Engineer: The target is a branched-chain amino acid aminotransferase from Sporosarcina.

Target sequence: MITKWMKNYIAEHESQEGLPLNPQQKEFLEKKELLSPDMKVIEAQAFSPMYSLSNKETDEPLETPANTGDLAVSLVKTQPTSYLFAEDPLFATIGIDGVVLEMDDVFETVTALFGLQVQKKHGEWLKKYIDAQLGTAPGTRSLMFSADDGLWDVNIALDYVDGFSDTNTFDETLALVYNFVFTMLVALEDEA

Starting minibinder: GLEEMAREVDAAIERVEDPDKRAALRALRAALEREDPEVILDALESDGGMVLVYAMIPEDGRIPKRAAARVFQYLQAAVYRRFRQ

In silico complex, binder last:
């Protein structure tokens, strides 16, 4: 699954100028022997996300600053009635549809919510993996399989993710989410 | 709290016509009586919990996935509050 998605990425983005990869993608592809000897690797920007800010209760769109990616993620704490939705073409490489970033006003954590394209049969493995990585404190995670969408509705509290700080930018925060999911999917594929 | 959650499950059982969804809700109802937070939390993340959560969201004016996540967070908090050390 992660191998297939990365092969699709290679097919879509390889050019004479090279293949843009982040360090994690490069390490994975080298280990899988999926980089040809002549392939030039460009150290890519991790993301160029499209952000949209919305009201939590109404889902009405709010004005989204042009420099949102450079703003600190703590903005969701200072505007707890808002949520931020991030879309990026790279999310297809980890089987997610997009990332909501918001303040969880019940558990008072900064949370990431996303749909994850993993088969229902892997649910117990996902729960065990996430618990091992993030712990089991109240509000740390939830996973609910949506049969209608064929996706896991995943919610994780970023406060428990190594490297997270609410002074990180939104771009840096999305990179943490991406790297967490990428690492998880590699581990899942290695178990299969 | 948990009494309110049990009432919501009972109401959902009466509204839901699919027998597989009803059976999932009844399994959740039984889990609520176990007085064990791990059992209850696991049941909330099963099919019964998904059916309950979607039965509790309003139909209009919401993105269903986000509304479901907020209901789920509320239900989790009720469990943790009930079994707080």
């Amino acid at each position: 699954m992660i191998t297939k998605w990365m092969k699709n990425y290679i097919a879509e983005h390889e050019s004479q100028e090279g293949l843009p990869l982040n360090p994690q993608q490069k390490e994975f592809l080298e280990k899988k022997e999926l980089l040809s000897p002549d392939m030039k690797v460009i150290e890519a920007q991790a993301f160029s996300p499209m952000y949209s800010l919305s009201n939590k209760e109404t889902d009405e769109p709010l004005e989204t600053p042009a420099n949102t990616g450079d703003l600190a993620v703590s903005l969701v704490k200072t505007q707890p009635t808002s949520y931020l939705f991030a879309e990026d073409p790279l999310f297809a490489t980890i089987g997610i549809d997009g990332v909501v970033l918001e303040m969880d006003d019940v558990f008072e954590t900064v949370t990431a919510l996303f749909g994850l394209q993993v088969q229902k049969k892997h649910g117990e493995w996902l729960k065990k993996y996430i618990d091992a990585q993030l712990g089991t404190a109240p509000g740390t995670r939830s996973l609910m399989f949506s049969a209608d969408d064929g996706l896991w509705d995943v919610n994780i509290a970023l406060d428990y993710v190594d490297g997270f700080s609410d002074t990180n930018t939104f771009d840096e925060t999305l990179a943490l989410v991406y790297n967490f999911v990428f690492t998880m999917l590699v581990a899942l594929e290695d178990e299969a | 709290g948990l009494e309110e959650m049990a009432r919501e499950v009972d109401a959902a059982i009466e509204r839901v016509e699919d027998p597989d969804k009803r059976a999932a809700l009844r399994a959740l109802r039984a889990a609520l009586e176990r007085e064990d937070p791990e059992v209850i939390l696991d049941a909330l993340e099963s099919d019964g919990g998904m059916v309950l959560v979607y039965a509790m969201i309003p139909e209009d004016g919401r993105i269903p996935k986000r509304a479901a996540a907020r209901v789920f967070q509320y239900l989790q908090a009720a469990v943790y509050r009930r079994f707080r050390q």

Analyst: Every structure and binding outcome here is predicted, and none is measured.

Engineer: The first candidate combines F72M and Y80S. Binder Phe72 rests against target Ser142 and Met144, and binder Tyr80 against target Phe107 and Pro138. What is the predicted effect on binding?

Analyst: Decline. No reliable binding pose emerges. Losing aromatic packing is a plausible cause, but neither substitution can be blamed alone. The start remains the working design.

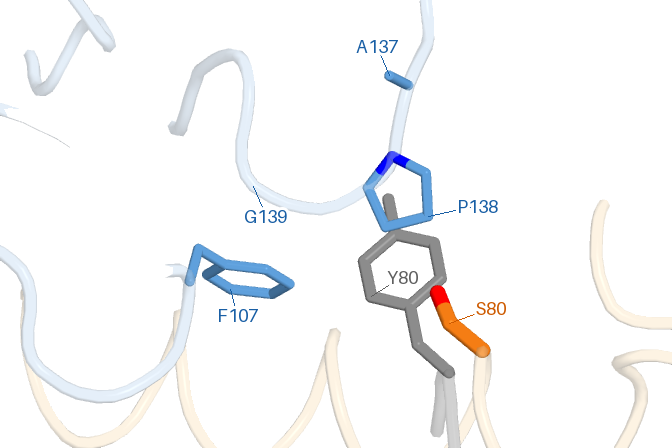
Y80S near target Phe107 and Pro138, with the old side chain gray, the new one orange and target residues blue. Each close-up shows one of several predicted models, with close polar atoms joined by dashes; some don't hold up in repeat predictions, and the text doesn't count them.

Engineer: Y54N replaces a tyrosine that only grazes target Asp153. Should this candidate bind worse than the working design?

Analyst: No, it is predicted to bind about the same. Binder Asn54 makes no lasting contact, and binder Met50 loses target Phe145. The tyrosine seems to contribute little here, and the working design is unchanged.

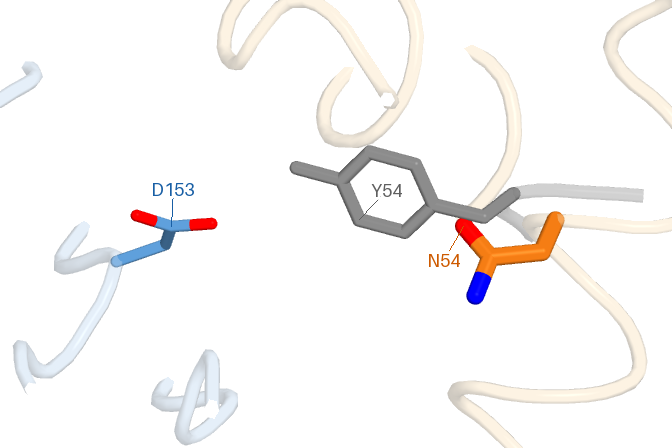
Y54N beside target Asp153.

Engineer: Next come E45L and R66K. Binder Glu45 touches target Lys127, forms a salt bridge with Arg141 and hydrogen-bonds to the Leu143 backbone. Binder Arg66 pairs with target Asp59 and Glu102, lies against Lys56, Tyr83 and Val100, and hydrogen-bonds to the Lys56 backbone. These substitutions would impair recognition. True?

Analyst: True, predicted recognition is severely impaired, with no dependable pose. Leucine cannot form a salt bridge, and lysine offers fewer hydrogen bonds than arginine, so either could be responsible.

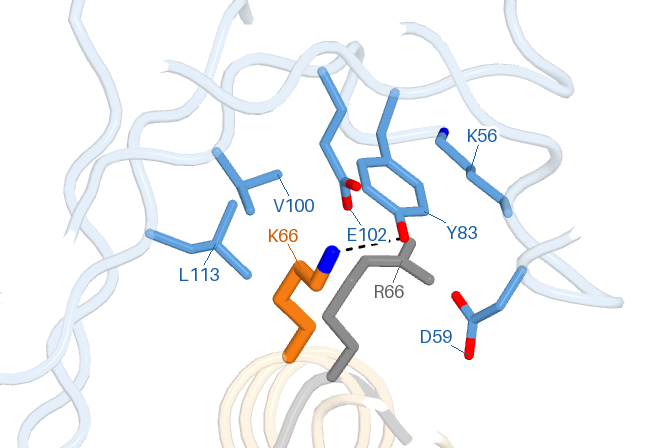
R66K among target Lys56, Asp59, Tyr83 and Glu102.

Engineer: E45Y alone replaces that glutamate facing target Lys127, Arg141 and Leu143. What is the predicted consequence?

Analyst: Decline. The binder cannot be placed with confidence. Tyrosine is bulkier and uncharged, so it probably forfeits the pairing with target Arg141.

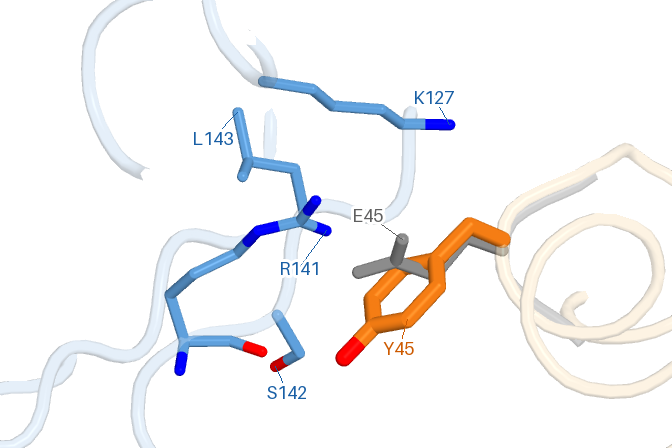
E45Y laid onto the earlier design's pose, near target Lys127, Arg141 and Leu143.

Engineer: F72Y adds a hydroxyl to the ring lying against target Ser142 and Met144. Should we expect weaker binding?

Analyst: No, about the same is expected. The ring keeps both contacts, which may explain the tolerance, although binder Glu45 loses its hydrogen bond to target Leu143. The working design keeps phenylalanine.

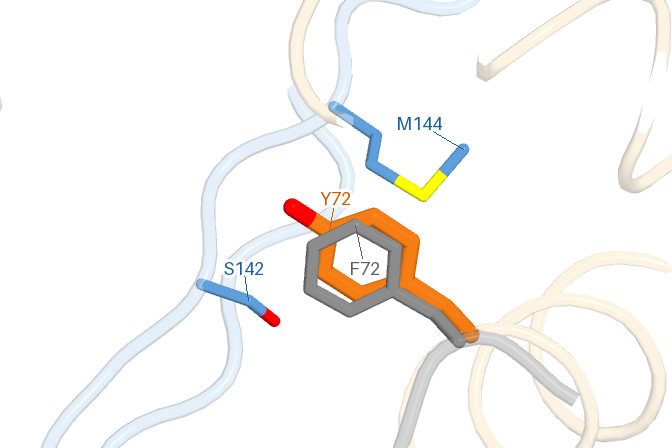
F72Y beside target Ser142 and Met144.

Engineer: Y80R replaces the ring touching target Phe107 and Pro138. Is it true that recognition would suffer?

Analyst: True, it is predicted to suffer greatly, and no convincing pose remains. Those nonpolar target residues likely suit an aromatic ring better than a flexible, charged side chain.

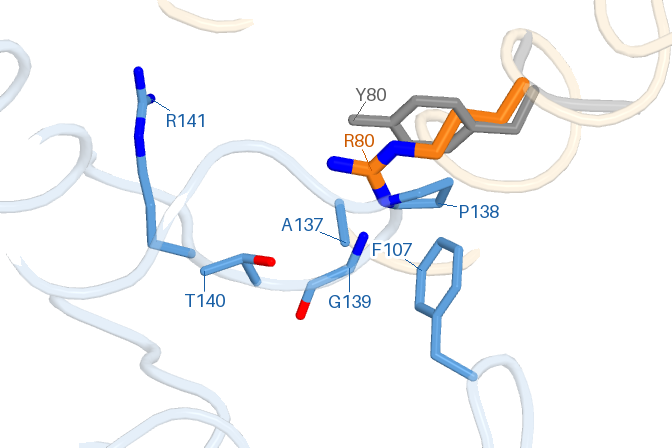
Y80R laid onto the earlier design's pose, near target Phe107, Pro138 and Arg141.

Engineer: A68R changes an alanine with no consistent target contact. How would you sum up the predicted effect?

Analyst: Improvement, and a large one. Binder Arg68 forms salt bridges with target Asp149 and Asp153, apparently reaching an acidic patch that alanine leaves unused. Binder Tyr54, Arg62 and Lys65 gain contacts with target Asp148, Asp149 and Leu113, respectively, while some packing against target Phe145 and Phe107 is lost. This becomes the working design.

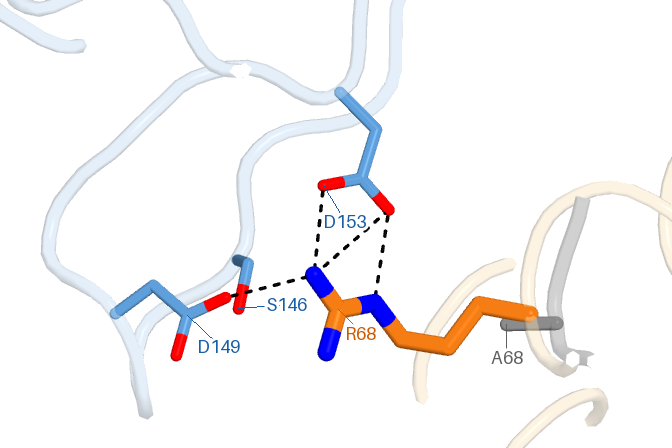
A68R near target Ser146, Asp149 and Asp153.

Engineer: E45K with R68W changes the glutamate paired with target Arg141 and the arginine paired with target Asp149 and Asp153. Should this bind worse?

Analyst: Yes, far worse in the prediction, with no trustworthy pose. Lysine may be repelled by target Arg141, and tryptophan cannot balance the aspartates' charge. Their separate effects are unresolved.

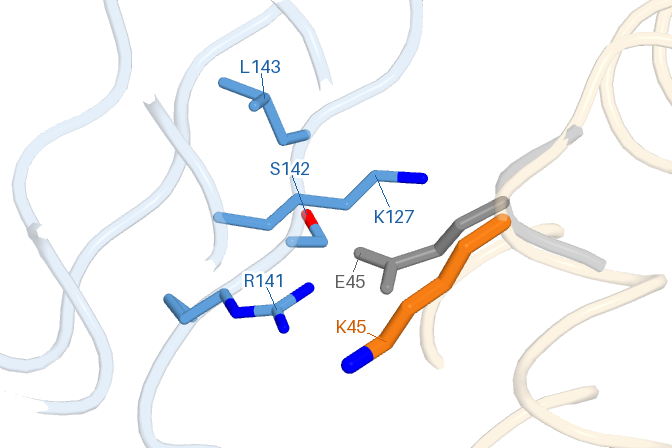
E45K laid onto the earlier design's pose, near target Lys127 and Arg141.

Engineer: Consider G49A with R66S. Binder Gly49 brushes target Met144, while binder Arg66 pairs with target Asp59 and Glu102 amid Lys56, Tyr83, Val100 and Leu113. Recognition would be impaired. True?

Analyst: True, predicted recognition falls sharply, and the binder's placement is uncertain. Serine is probably too short to replace arginine's network, though the added methyl at binder position 49 could also crowd the interface.

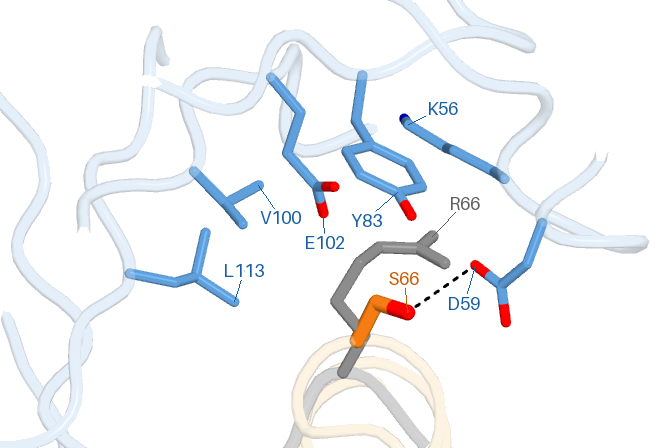
R66S among target Asp59, Tyr83, Val100 and Glu102.

Engineer: Y54N returns, now alongside binder Arg68. Here the tyrosine touches and hydrogen-bonds to target Asp148. Your prediction?

Analyst: Improvement. Binder Asn54 again holds no stable contact. Binder Met50 regains target Phe145, binder Ile63 meets target Tyr83, and binder Arg62 trades target Asp149 for Asp59, while binder Lys65 loses some packing. The contacts offer no clear explanation, but the substitution's effect appears to depend on its background. It joins the working design.

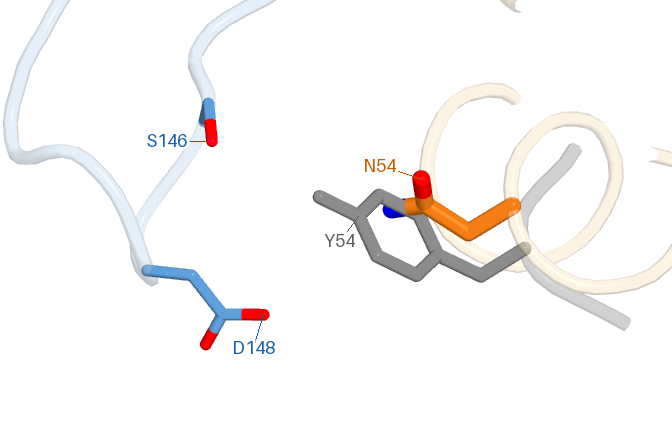
Y54N near target Ser146 and Asp148.

Engineer: Now take K65R with R68M. Binder Lys65 pairs with target Asp97 and touches Leu113 and Phe114, while binder Arg68 bridges target Asp149 and Asp153. Should binding be weaker than the working design's?

Analyst: Yes, it is predicted to be much weaker. Binder Arg65 keeps those contacts and adds a salt bridge to target Asp153, but binder Met68 only skims that aspartate. The lost bridges at position 68 likely outweigh the gain, though neither substitution is isolated.

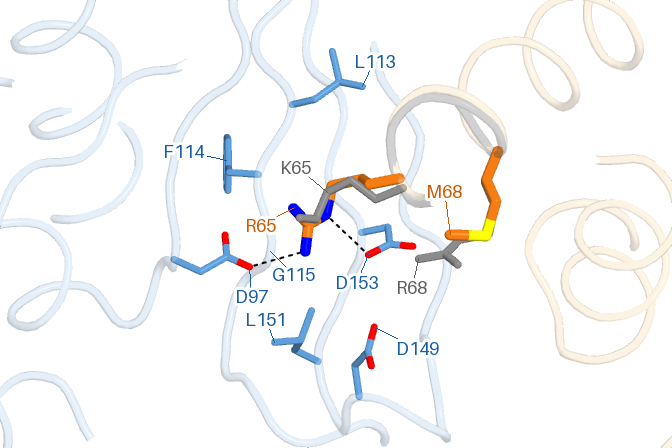
K65R and R68M near target Asp97, Leu113, Asp149 and Asp153.

Engineer: G61A comes with Q73M. Binder Gly61 sits in a loop without a regular target contact, while binder Gln73, in a helix, hydrogen-bonds to target Asp104 and touches Val106. These would impair recognition. True?

Analyst: Not true; recognition is predicted to improve. Binder Met73 settles against target Phe107 and Gly139, and binder Ala61 lightly touches target Asp59. Binder Ile63 gains target Phe85 and Val100, although binder Tyr80 loses target Phe107. Better nonpolar packing or a stiffer loop could be responsible. Both substitutions enter the working design.

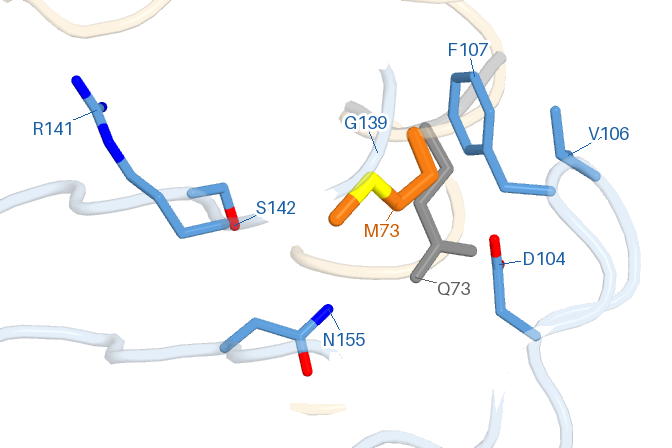
Q73M near target Asp104, Val106, Phe107 and Gly139.

Engineer: R68K and R70K both preserve charge. Binder Arg68 pairs with target Asp149 and Asp153, and binder Arg70 with target Glu57 and Asp105. Briefly, what is the predicted consequence?

Analyst: A steep decline. Binder Lys68 retains only the bridge to target Asp153, and binder Lys70 loses both partners, scarcely reaching target Lys56. Charge alone seems insufficient: arginine's longer reach and broad tip probably matter at one or both positions.

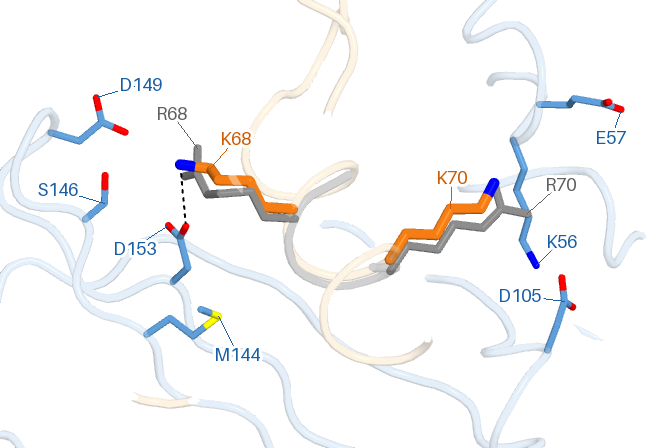
R68K and R70K near target Glu57, Asp105, Asp149 and Asp153.

Engineer: F72I removes the ring resting on target Ser142 and Met144. Should that weaken binding?

Analyst: No, predicted binding stays about level. Binder Ile72 keeps target Met144 but not Ser142, and among other shifts binder Tyr80 regains target Phe107. Hydrophobic bulk may be enough here. The working design stays as it is.

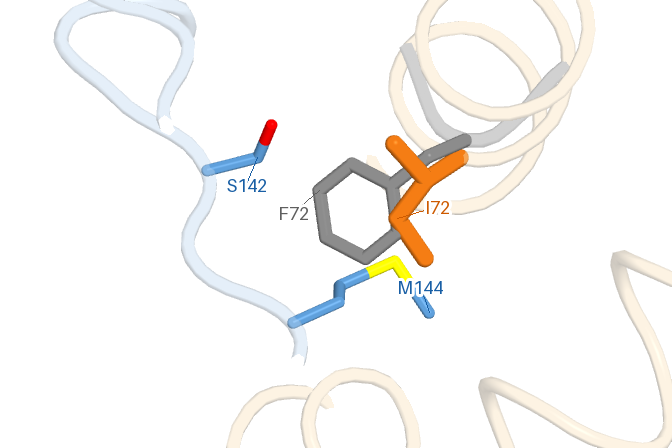
F72I beside target Ser142 and Met144.

Engineer: R68F with A69E replaces the arginine bridging target Asp149 and Asp153 and the alanine tucked against target Leu113 and Asn155. Recognition would suffer. True?

Analyst: True, heavily so in the prediction, which yields no reliable pose. Phenylalanine cannot make the salt bridges, and glutamate may force bulk and charge into a snug site.

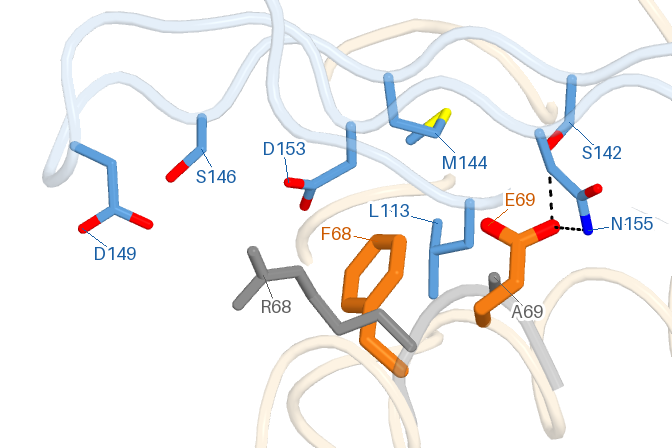
R68F and A69E near target Leu113, Asp149, Asp153 and Asn155.

Engineer: R66H with R68Q changes the arginine held by target Glu102, Tyr83 and their neighbors, and the one paired with target Asp149 and Asp153. Should this candidate bind worse?

Analyst: Yes, it is expected to bind far worse, with no well-defined pose. Both replacements are shorter and largely neutral, so they probably engage the acidic sites poorly.

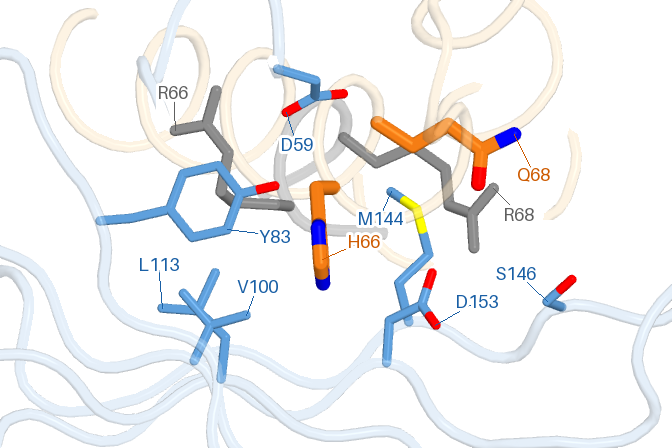
R66H and R68Q near target Asp59, Tyr83, Val100 and Asp153.

Engineer: Which design ranks highest overall?

Analyst: The one carrying Y54N, G61A, A68R and Q73M. It has a confidently modelled interface and is predicted to bind far better than the start.

Its sequence: GLEEMAREVDAAIERVEDPDKRAALRALRAALEREDPEVILDALESDGGMVLVNAMIPEDARIPKRARARVFMYLQAAVYRRFRQ

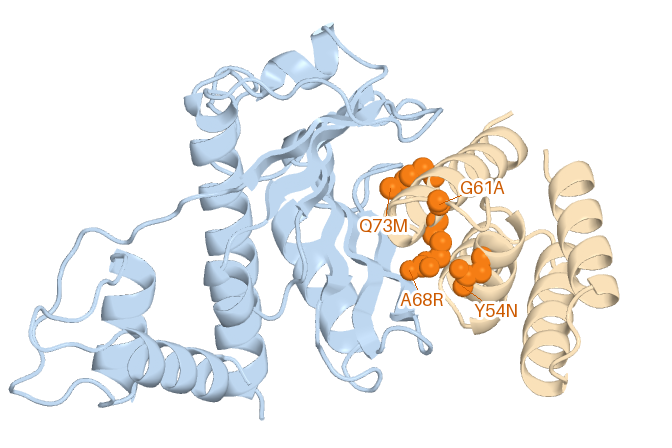
The final complex, with the target pale blue, the binder pale orange and side chains that differ from the start as orange spheres.

Engineer: What does this target want from a binder?

Analyst: The predictions favor a helix that presents long, basic side chains to the target's acidic residues. The clearest case is binder Arg68, facing target Asp149 and Asp153. Binder Lys65, Arg66 and Arg70 pair with target Asp97, Glu102 and the Glu57 and Asp105 site, respectively, though none is varied alone. On another helix, binder Glu45 supplies a negative charge for target Arg141.

They also favor nonpolar packing: binder Tyr80 on target Pro138, binder Met73 on target Phe107, and binder Ile63 among target Tyr83, Phe85 and Val100. Binder position 72 accepts phenylalanine, tyrosine or isoleucine against target Met144, and position 54 needs no direct contact.

They argue against removing the charge at binder position 45 or placing arginine at 80. Combined substitutions also caution against replacing the binder's arginines at 66, 68 and 70, even with lysine, or putting glutamate in place of its small Ala69.